# A nanobody against the ribonuclease P protein of Actinomycetes

The nanobody covers a surface of the Actinomycetes ribonuclease P protein component made of two helices and the neighbouring strands and loops. One helix presents glutamates, the C-terminal helix presents arginines among small aliphatic residues, and the strands contribute a leucine and a methionine. Every structure and outcome here comes from computation, with no affinity measured.

Target sequence: MLPTRHRMRTSAHFSTTVRSGARGGRRNVVVSVRLSTGAPSRVGFVVSKAVGNAVTRNKVKRRLRELSAETVRERPEGMDLVVRALPPAATAPWDELARDYRSAVATAVRRCA

Starting nanobody: EVQLVESGGGVVQPGGSLRLSCAASGFNVDIEIMYWYRQAAGIERELIARIRRSGDTYYVDSVKGRFTISRDNSENTMYLQMNSLRAEDTGLYYCAALGVELETLGVKTYWGQGTLVTVSS

Here is the predicted structure of the unmutated complex.
Amino acid sequence: MLPTRHRMRTSAHFSTTVRSGARGGRRNVVVSVRLSTGAPSRVGFVVSKAVGNAVTRNKVKRRLRELSAETVRERPEGMDLVVRALPPAATAPWDELARDYRSAVATAVRRCA
Amino acid sequence: EVQLVESGGGVVQPGGSLRLSCAASGFNVDIEIMYWYRQAAGIERELIARIRRSGDTYYVDSVKGRFTISRDNSENTMYLQMNSLRAEDTGLYYCAALGVELETLGVKTYWGQGTLVTVSS
């Protein structure tokens, strides 16, 4: 579960992360990563109606929240992420979603450096 | 597995200088960002400086102008030049690195054991 202190809250924060951050994308997910200055790491999720109905979107968001909790545990400060689900995420097996998430984060981190 | 080994700590008088080193060793990990943290007695570990693979740096205000971080990417070694040291700079200085494991693509933080810096008259 992603703690409240690690949740991204404002549209300005989302926008800054996406526009100023580095991006990694895979079939199921796009991740934007921005390095910040030692504040708690924050994660925001974007799961649009293109992914599916409310039940499906909530399921995808919950799975991405679980995956991102591990990222934040490994780097609890100074890393802002926006995780955007793509339509294939609606039906992706867990292992495929996890692989795409991890790969997208790695790509984004490498591009931040 | 990645190992980070700090060196260069010691005892110095106020106003003195020290140069810390951190050597990263290990295979199958790309080291993207390296950090110096310090921990004074009774206080949580705090970030003091960071350097990206590109050479871009960040410093907390309390060390700006006195400390300089640098990095040799070919040897995965990072340095911290500490000038104008003060009593409040006393603490255990940790090297840390954010890396990407080549086989798993896992993003992980690696930590050194720390090197002690004591600033006392």

Residues are numbered sequentially along each chain, without an antibody numbering scheme. In the starting design, CDR1 residues D30 and E32 form salt bridges with target R110, and binder I33 rests against target L35. CDR2 meets the target's C-terminus and its loop around T37. CDR3 reaches from the C-terminal helix to target E74 and M79, while framework Y37 hydrogen-bonds to target R75. Each step mutates the working design, the best variant so far, and is compared with it.

## Step 1: R52K

With R52K in CDR2, predicted affinity increases. Lysine keeps the arginine's hydrogen bond to the backbone of target C112 and its packing against target A113, but gives up target L35. No new contact explains the gain, though the slimmer side chain may fit the chain end more easily. The working design adopts K52.

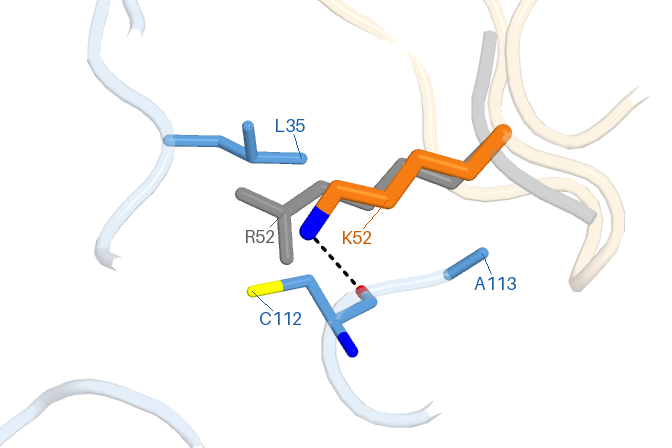
R52K, with the old side chain in gray, the new one in orange, and target L35, C112 and A113 in blue. These views use one predicted model apiece and draw its polar contacts as dashes; the description keeps to bonds found in a majority of the models.

## Step 2: G106R

G106R in CDR3 makes the modelled interaction much stronger. Glycine has no stable contact with the target, whereas arginine forms a salt bridge with target E70. Binder Y37 also gains a hydrogen bond and packing with target E77. A long cationic side chain appears well matched to this acidic patch, and R106 is carried forward.

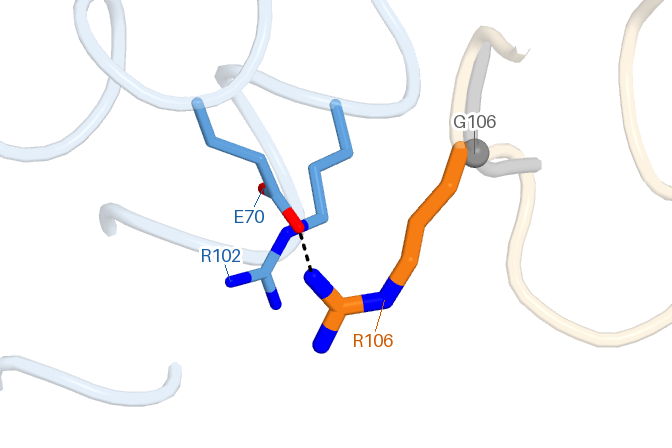
G106R beside target E70 and R102.

## Step 3: E32Y

The CDR1 mutation E32Y leaves predicted affinity about the same. Tyrosine still lies against target R110 and A113, but loses the salt bridge and the contact with target V109. Binder D30 and V100 also let go of target R110. The broad ring may compensate for these losses. The working design keeps E32.

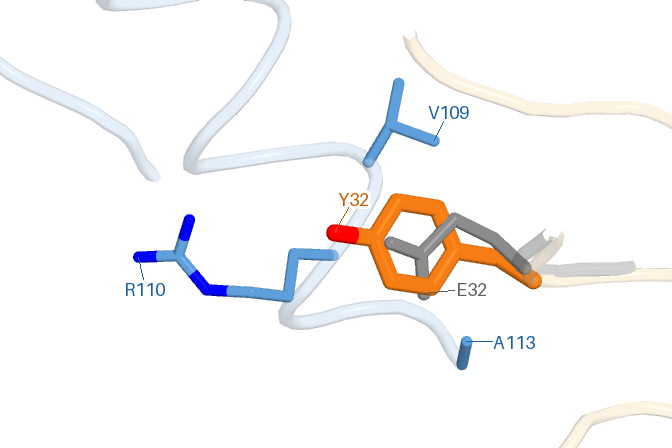
E32Y with target V109, R110 and A113.

## Step 4: I33T

I33T, also in CDR1, underperforms by a wide margin in silico. Isoleucine packs against target L35, which the smaller, polar threonine only grazes. Binder L98 picks up that leucine, but binder Y37 loses target E77, and the backbone hydrogen bond between binder S54 and target A113 disappears. Poorer hydrophobic cover of the strand is a plausible cause, and I33 stays.

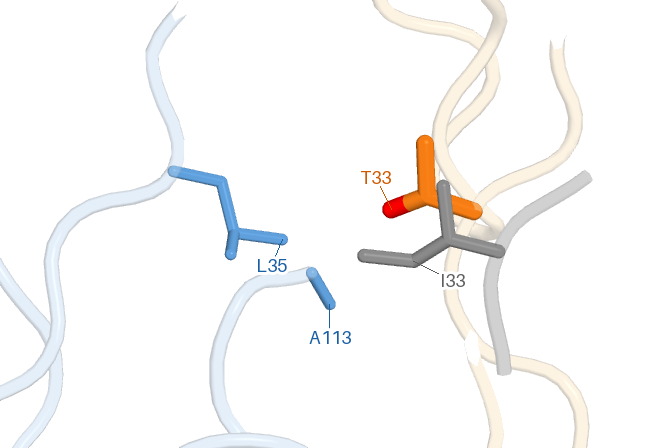
I33T near target L35 and A113.

## Step 5: E32D

Predicted affinity decreases sharply with E32D. Aspartate retains the charge and the packing against target V109, R110 and A113, but, one methylene shorter, it forms no salt bridge. Since tyrosine manages without that bridge, the likelier problem is reduced reach and bulk, along with the loss of binder S54's backbone bond to target A113. The mutation is dropped.

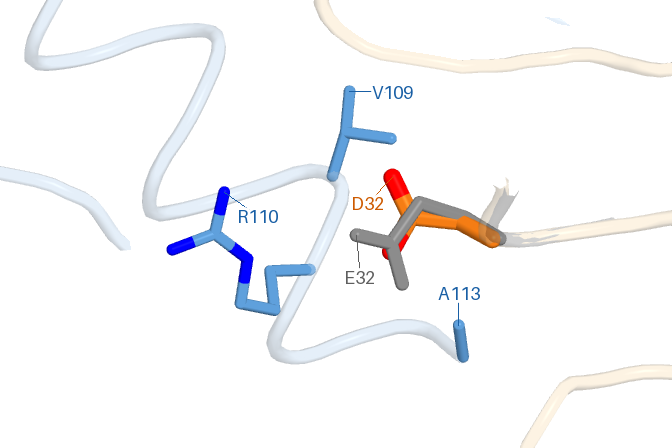
E32D against target V109, R110 and A113.

## Step 6: R106N

The modelled interaction gets much weaker with R106N. The short, neutral asparagine loses the salt bridge to target E70 and only brushes target R102. Binder Y37 parts from target E77, and binder T109 loses a backbone hydrogen bond to target E74. Arginine, which is retained, seems to steady this whole side of the interface.

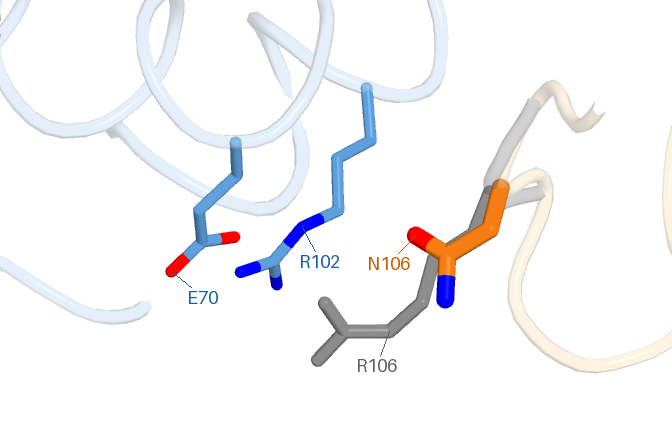
R106N with target E70 and R102.

## Step 7: R53G and Y58E

Together, the CDR2 mutations R53G and Y58E underperform heavily in silico. Position 53 skims target A113 before and after, and glutamate, like tyrosine, sits against target T37. Elsewhere, binder E32 loses target A113 and binder T109 loses a backbone bond to target E74. The local contacts explain little, and neither mutation can be singled out. Both are discarded.

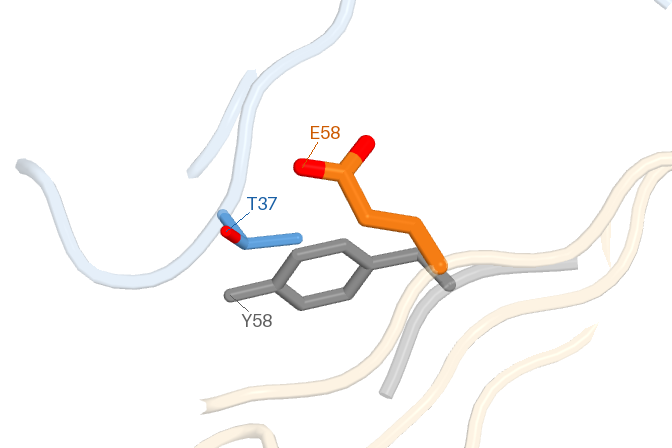
Y58E beside target T37.

## Step 8: I33V and L105I

Pairing I33V in CDR1 with L105I in CDR3 decreases predicted affinity. Valine scarcely reaches target L35. At binder position 105, isoleucine keeps target S103 but loses target A106, and binder K52 stops packing against target C112. Thinner packing may account for the decline, although this step cannot divide it between the mutations. The working design is unchanged.

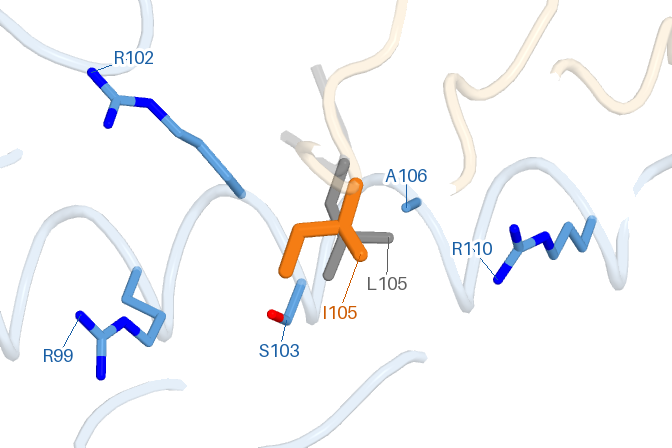
L105I among target R99, R102, S103, A106 and R110.

## Step 9: R106Y

R106Y weakens the modelled interaction. Tyrosine hydrogen-bonds to target E70 and packs against target E70, E74 and R102, while binder V100 loses target A106. A neutral hydrogen bond apparently replaces only part of what the salt bridge provides, even with added packing. Arginine stays.

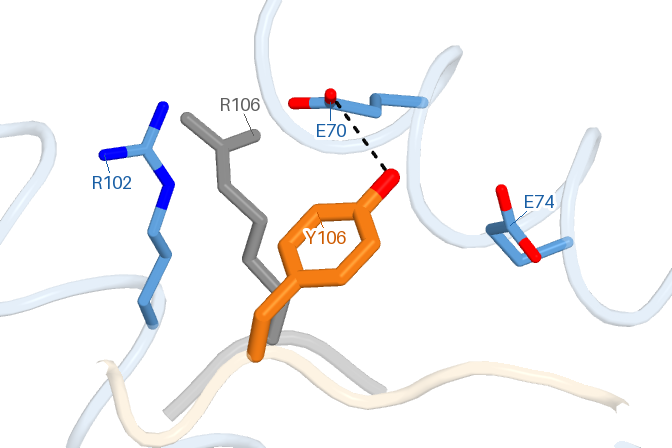
R106Y with target E70, E74 and R102.

## Step 10: V100R

V100R in CDR3 brings a large decrease in predicted affinity. Valine sits against target A106 and R110. The arginine variant cannot be placed reliably on the target, so its contacts are unknown. A long cation in a small hydrophobic site beside target R110 could cause both crowding and repulsion. V100 is kept.

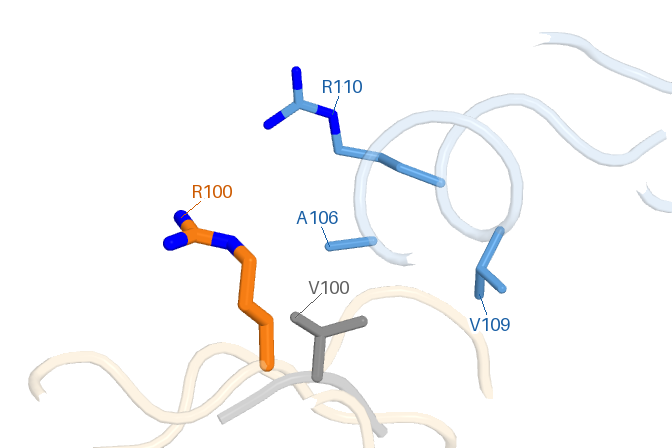
V100R near target A106, V109 and R110.

## Step 11: I33F

The I33F variant underperforms in silico. Phenylalanine maintains contact with target L35 and extends to target C112 and A113. However, binder K52 loses its packing against target C112, and binder Y37 releases target E77. The ring may win its extra contacts at the expense of the surrounding fit, and it is not adopted.

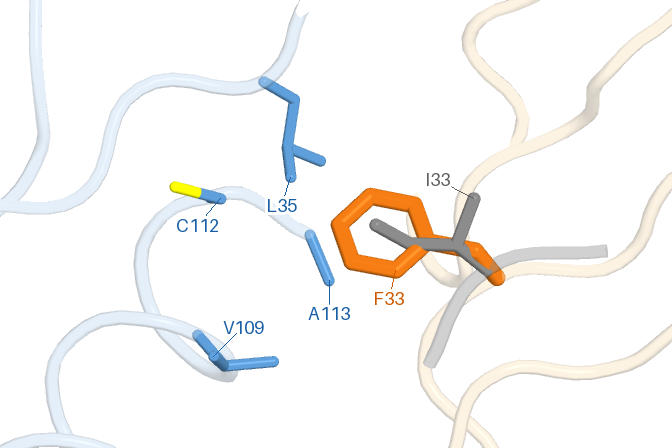
I33F with target L35, V109, C112 and A113.

## Step 12: L105Y

Predicted affinity holds roughly steady with L105Y. Tyrosine preserves leucine's contacts with target S103 and A106 and adds target R102, while binder Y37 loses its packing against target E77. This part of the helix seems to accommodate a ring without rewarding it. The working design is left as it is.

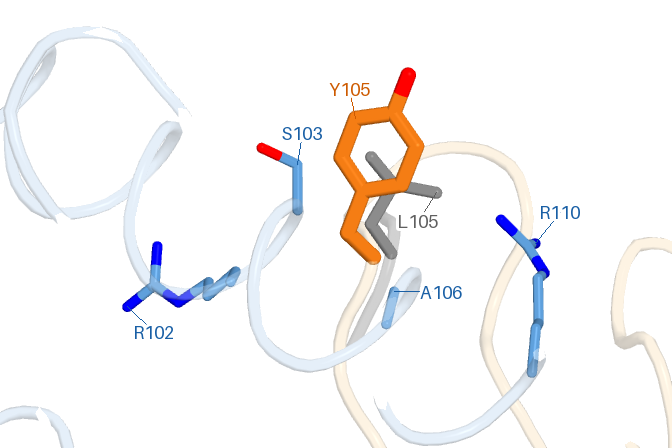
L105Y along target R102, S103, A106 and R110.

## Step 13: D30Q

D30Q in CDR1 makes little difference to the modelled interaction. Glutamine gives up the salt bridge with target R110 and finds no lasting partner. Binder V100 also loses that arginine, but binder R53 gains a hydrogen bond to its backbone. Either the bridge contributes little or the new bond offsets it. D30 remains.

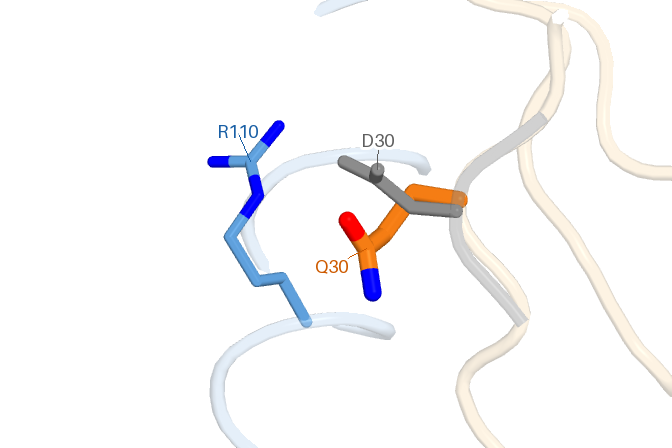
D30Q beside target R110.

## Step 14: E32F and V107P

Combining E32F with the CDR3 mutation V107P decreases predicted affinity steeply. Beforehand, binder E32 engages target V109, R110 and A113, and binder V107 lightly touches target E74, V105 and V109. The variant has no dependable binding geometry. Phenylalanine removes a charge and proline may distort the loop, but their effects cannot be separated. Neither is kept.

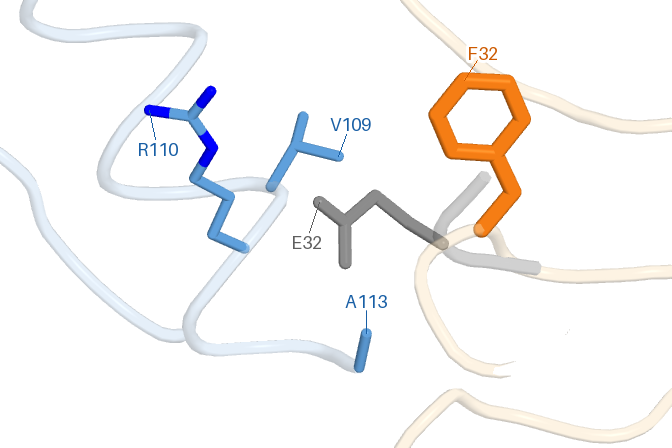
E32F, with the variant laid onto the earlier design's pose, beside target V109, R110 and A113.

## Step 15: L102I

L102I in CDR3 performs on a par with the working design in silico. Leucine makes only glancing contact with target R110, and isoleucine has no persistent contact. A conservative exchange at the rim of the interface plausibly has little to disturb, and it is not carried forward.

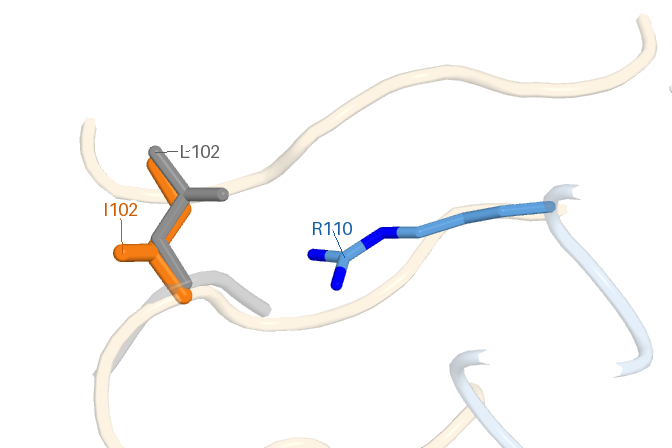
L102I near target R110.

## Step 16: R106W

With R106W, the modelled interaction becomes far weaker. Tryptophan lies against target E70 and R102 without a salt bridge, and binder T109 loses a backbone bond to target E74. New hydrogen bonds, from binder Y35 to target R75 and from binder R53 to the backbone of target R110, do not make up the difference. Bulk seems a poor substitute for charge, and R106 stays.

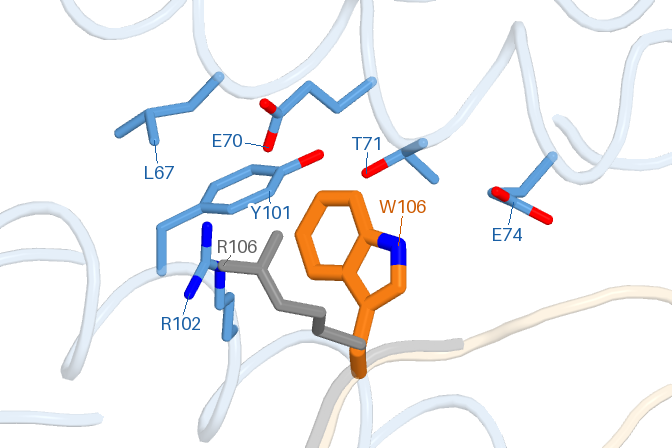
R106W among target L67, E70, T71, E74, Y101 and R102.

## Step 17: D30E

Predicted affinity is essentially unchanged by D30E. The longer acid preserves the salt bridge with target R110, while binder E32 slips off target A113. Taken with D30Q, this suggests a position tolerant of changes in length and charge. The working design retains D30.

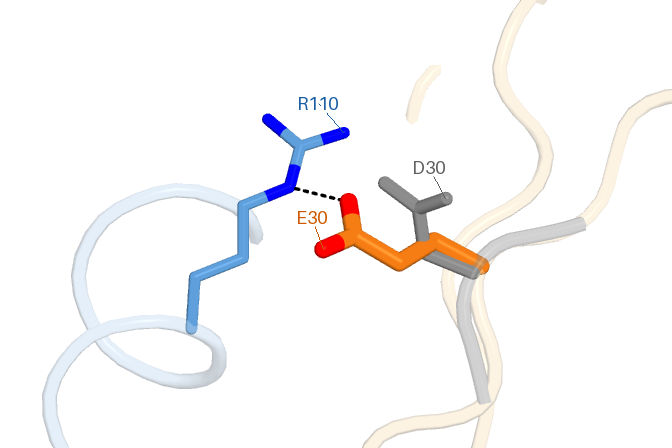
D30E with target R110.

## Step 18: I33V and L105D

I33V together with L105D outperforms the working design in silico. Valine only grazes target L35 and A113, while aspartate keeps target S103 and A106 and adds packing against target R102. Binder Y35 gains a hydrogen bond to target R75 and binder V100 gains target V109, although binder K52 loses its packing against target C112.

This variant differs from that of step 8 only at binder position 105, so aspartate is favored over isoleucine alongside V33. Its charge may complement the arginine-bearing helix, though no salt bridge appears. The effect of valine alone remains unknown. Both mutations enter the working design.

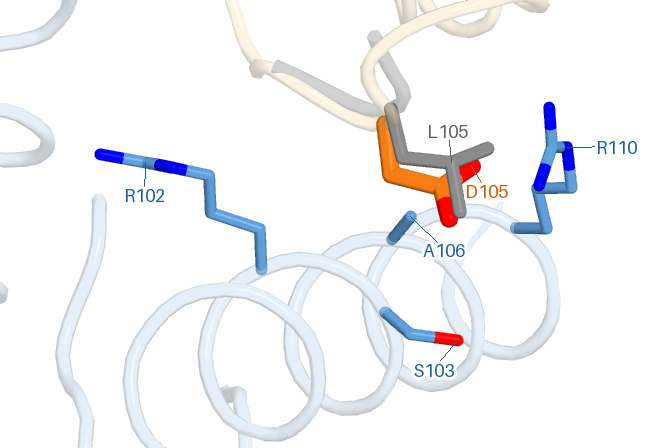
L105D along target R102, S103, A106 and R110.

## Step 19: R53N and V107D

R53N with V107D greatly weakens the modelled interaction. In the working design, binder R53 skims target A113, and binder V107 sits loosely by target E74, M79, V105 and V109. No trustworthy complex emerges for the variant. A carboxylate among hydrophobic residues and near a glutamate could be costly, but R53N may also contribute. The pair is set aside.

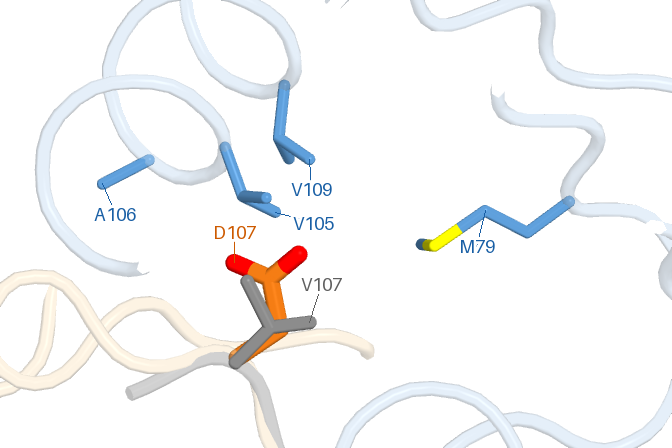
V107D, with the variant laid onto the earlier design's pose, near target M79, V105, A106 and V109.

## The final design: I33V, R52K, L105D and G106R

The best design of the series comes from step 18, and its predicted affinity is far above that of the start. Its interface is modelled with confidence.

Final sequence: EVQLVESGGGVVQPGGSLRLSCAASGFNVDIEVMYWYRQAAGIERELIARIKRSGDTYYVDSVKGRFTISRDNSENTMYLQMNSLRAEDTGLYYCAALGVELETDRVKTYWGQGTLVTVSS

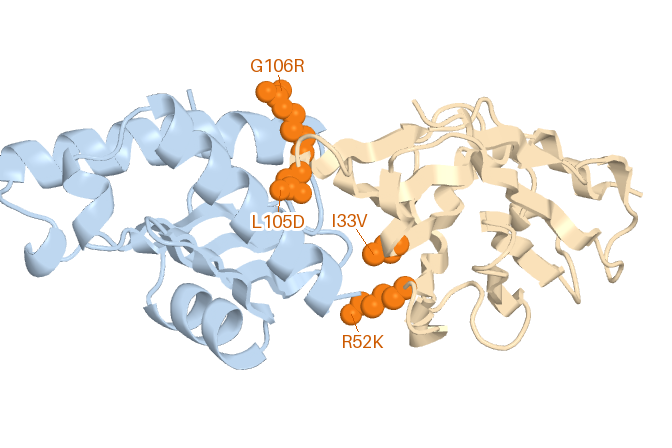
The whole final complex, with the target in pale blue, the binder in pale orange and the side chains that differ from the start as orange spheres.

## What this target wants from a binder

The predictions favor a binder that matches the different charges of the two helices. The clearest preference is for arginine at binder position 106, opposite target E70, where tyrosine is poorer and glycine, asparagine and tryptophan are far poorer. On the basic helix, they favor enough reach at binder position 32 to cover target R110, which glutamate or tyrosine supplies and aspartate apparently does not. At binder position 105, aspartate does well in the company of V33. At the target's C-terminus, lysine is preferred to arginine at binder position 52.

Between these polar sites, the models favor compact hydrophobic side chains: valine at binder position 100 against the C-terminal helix, and isoleucine at 33 near target L35, or valine when paired with D105. Binder Y35, Y37 and L98 hold target R75, and binder K108 and T109 hold target E74, though none of these is varied here. Binder positions 30 and 102 tolerate the changes tried.

The predictions argue against arginine at binder position 100 and against threonine or phenylalanine at 33. They also disfavor R53G with Y58E, E32F with V107P, and R53N with V107D. These last results come only from pairs, but they counsel keeping the tyrosine at 58 and the valine at 107.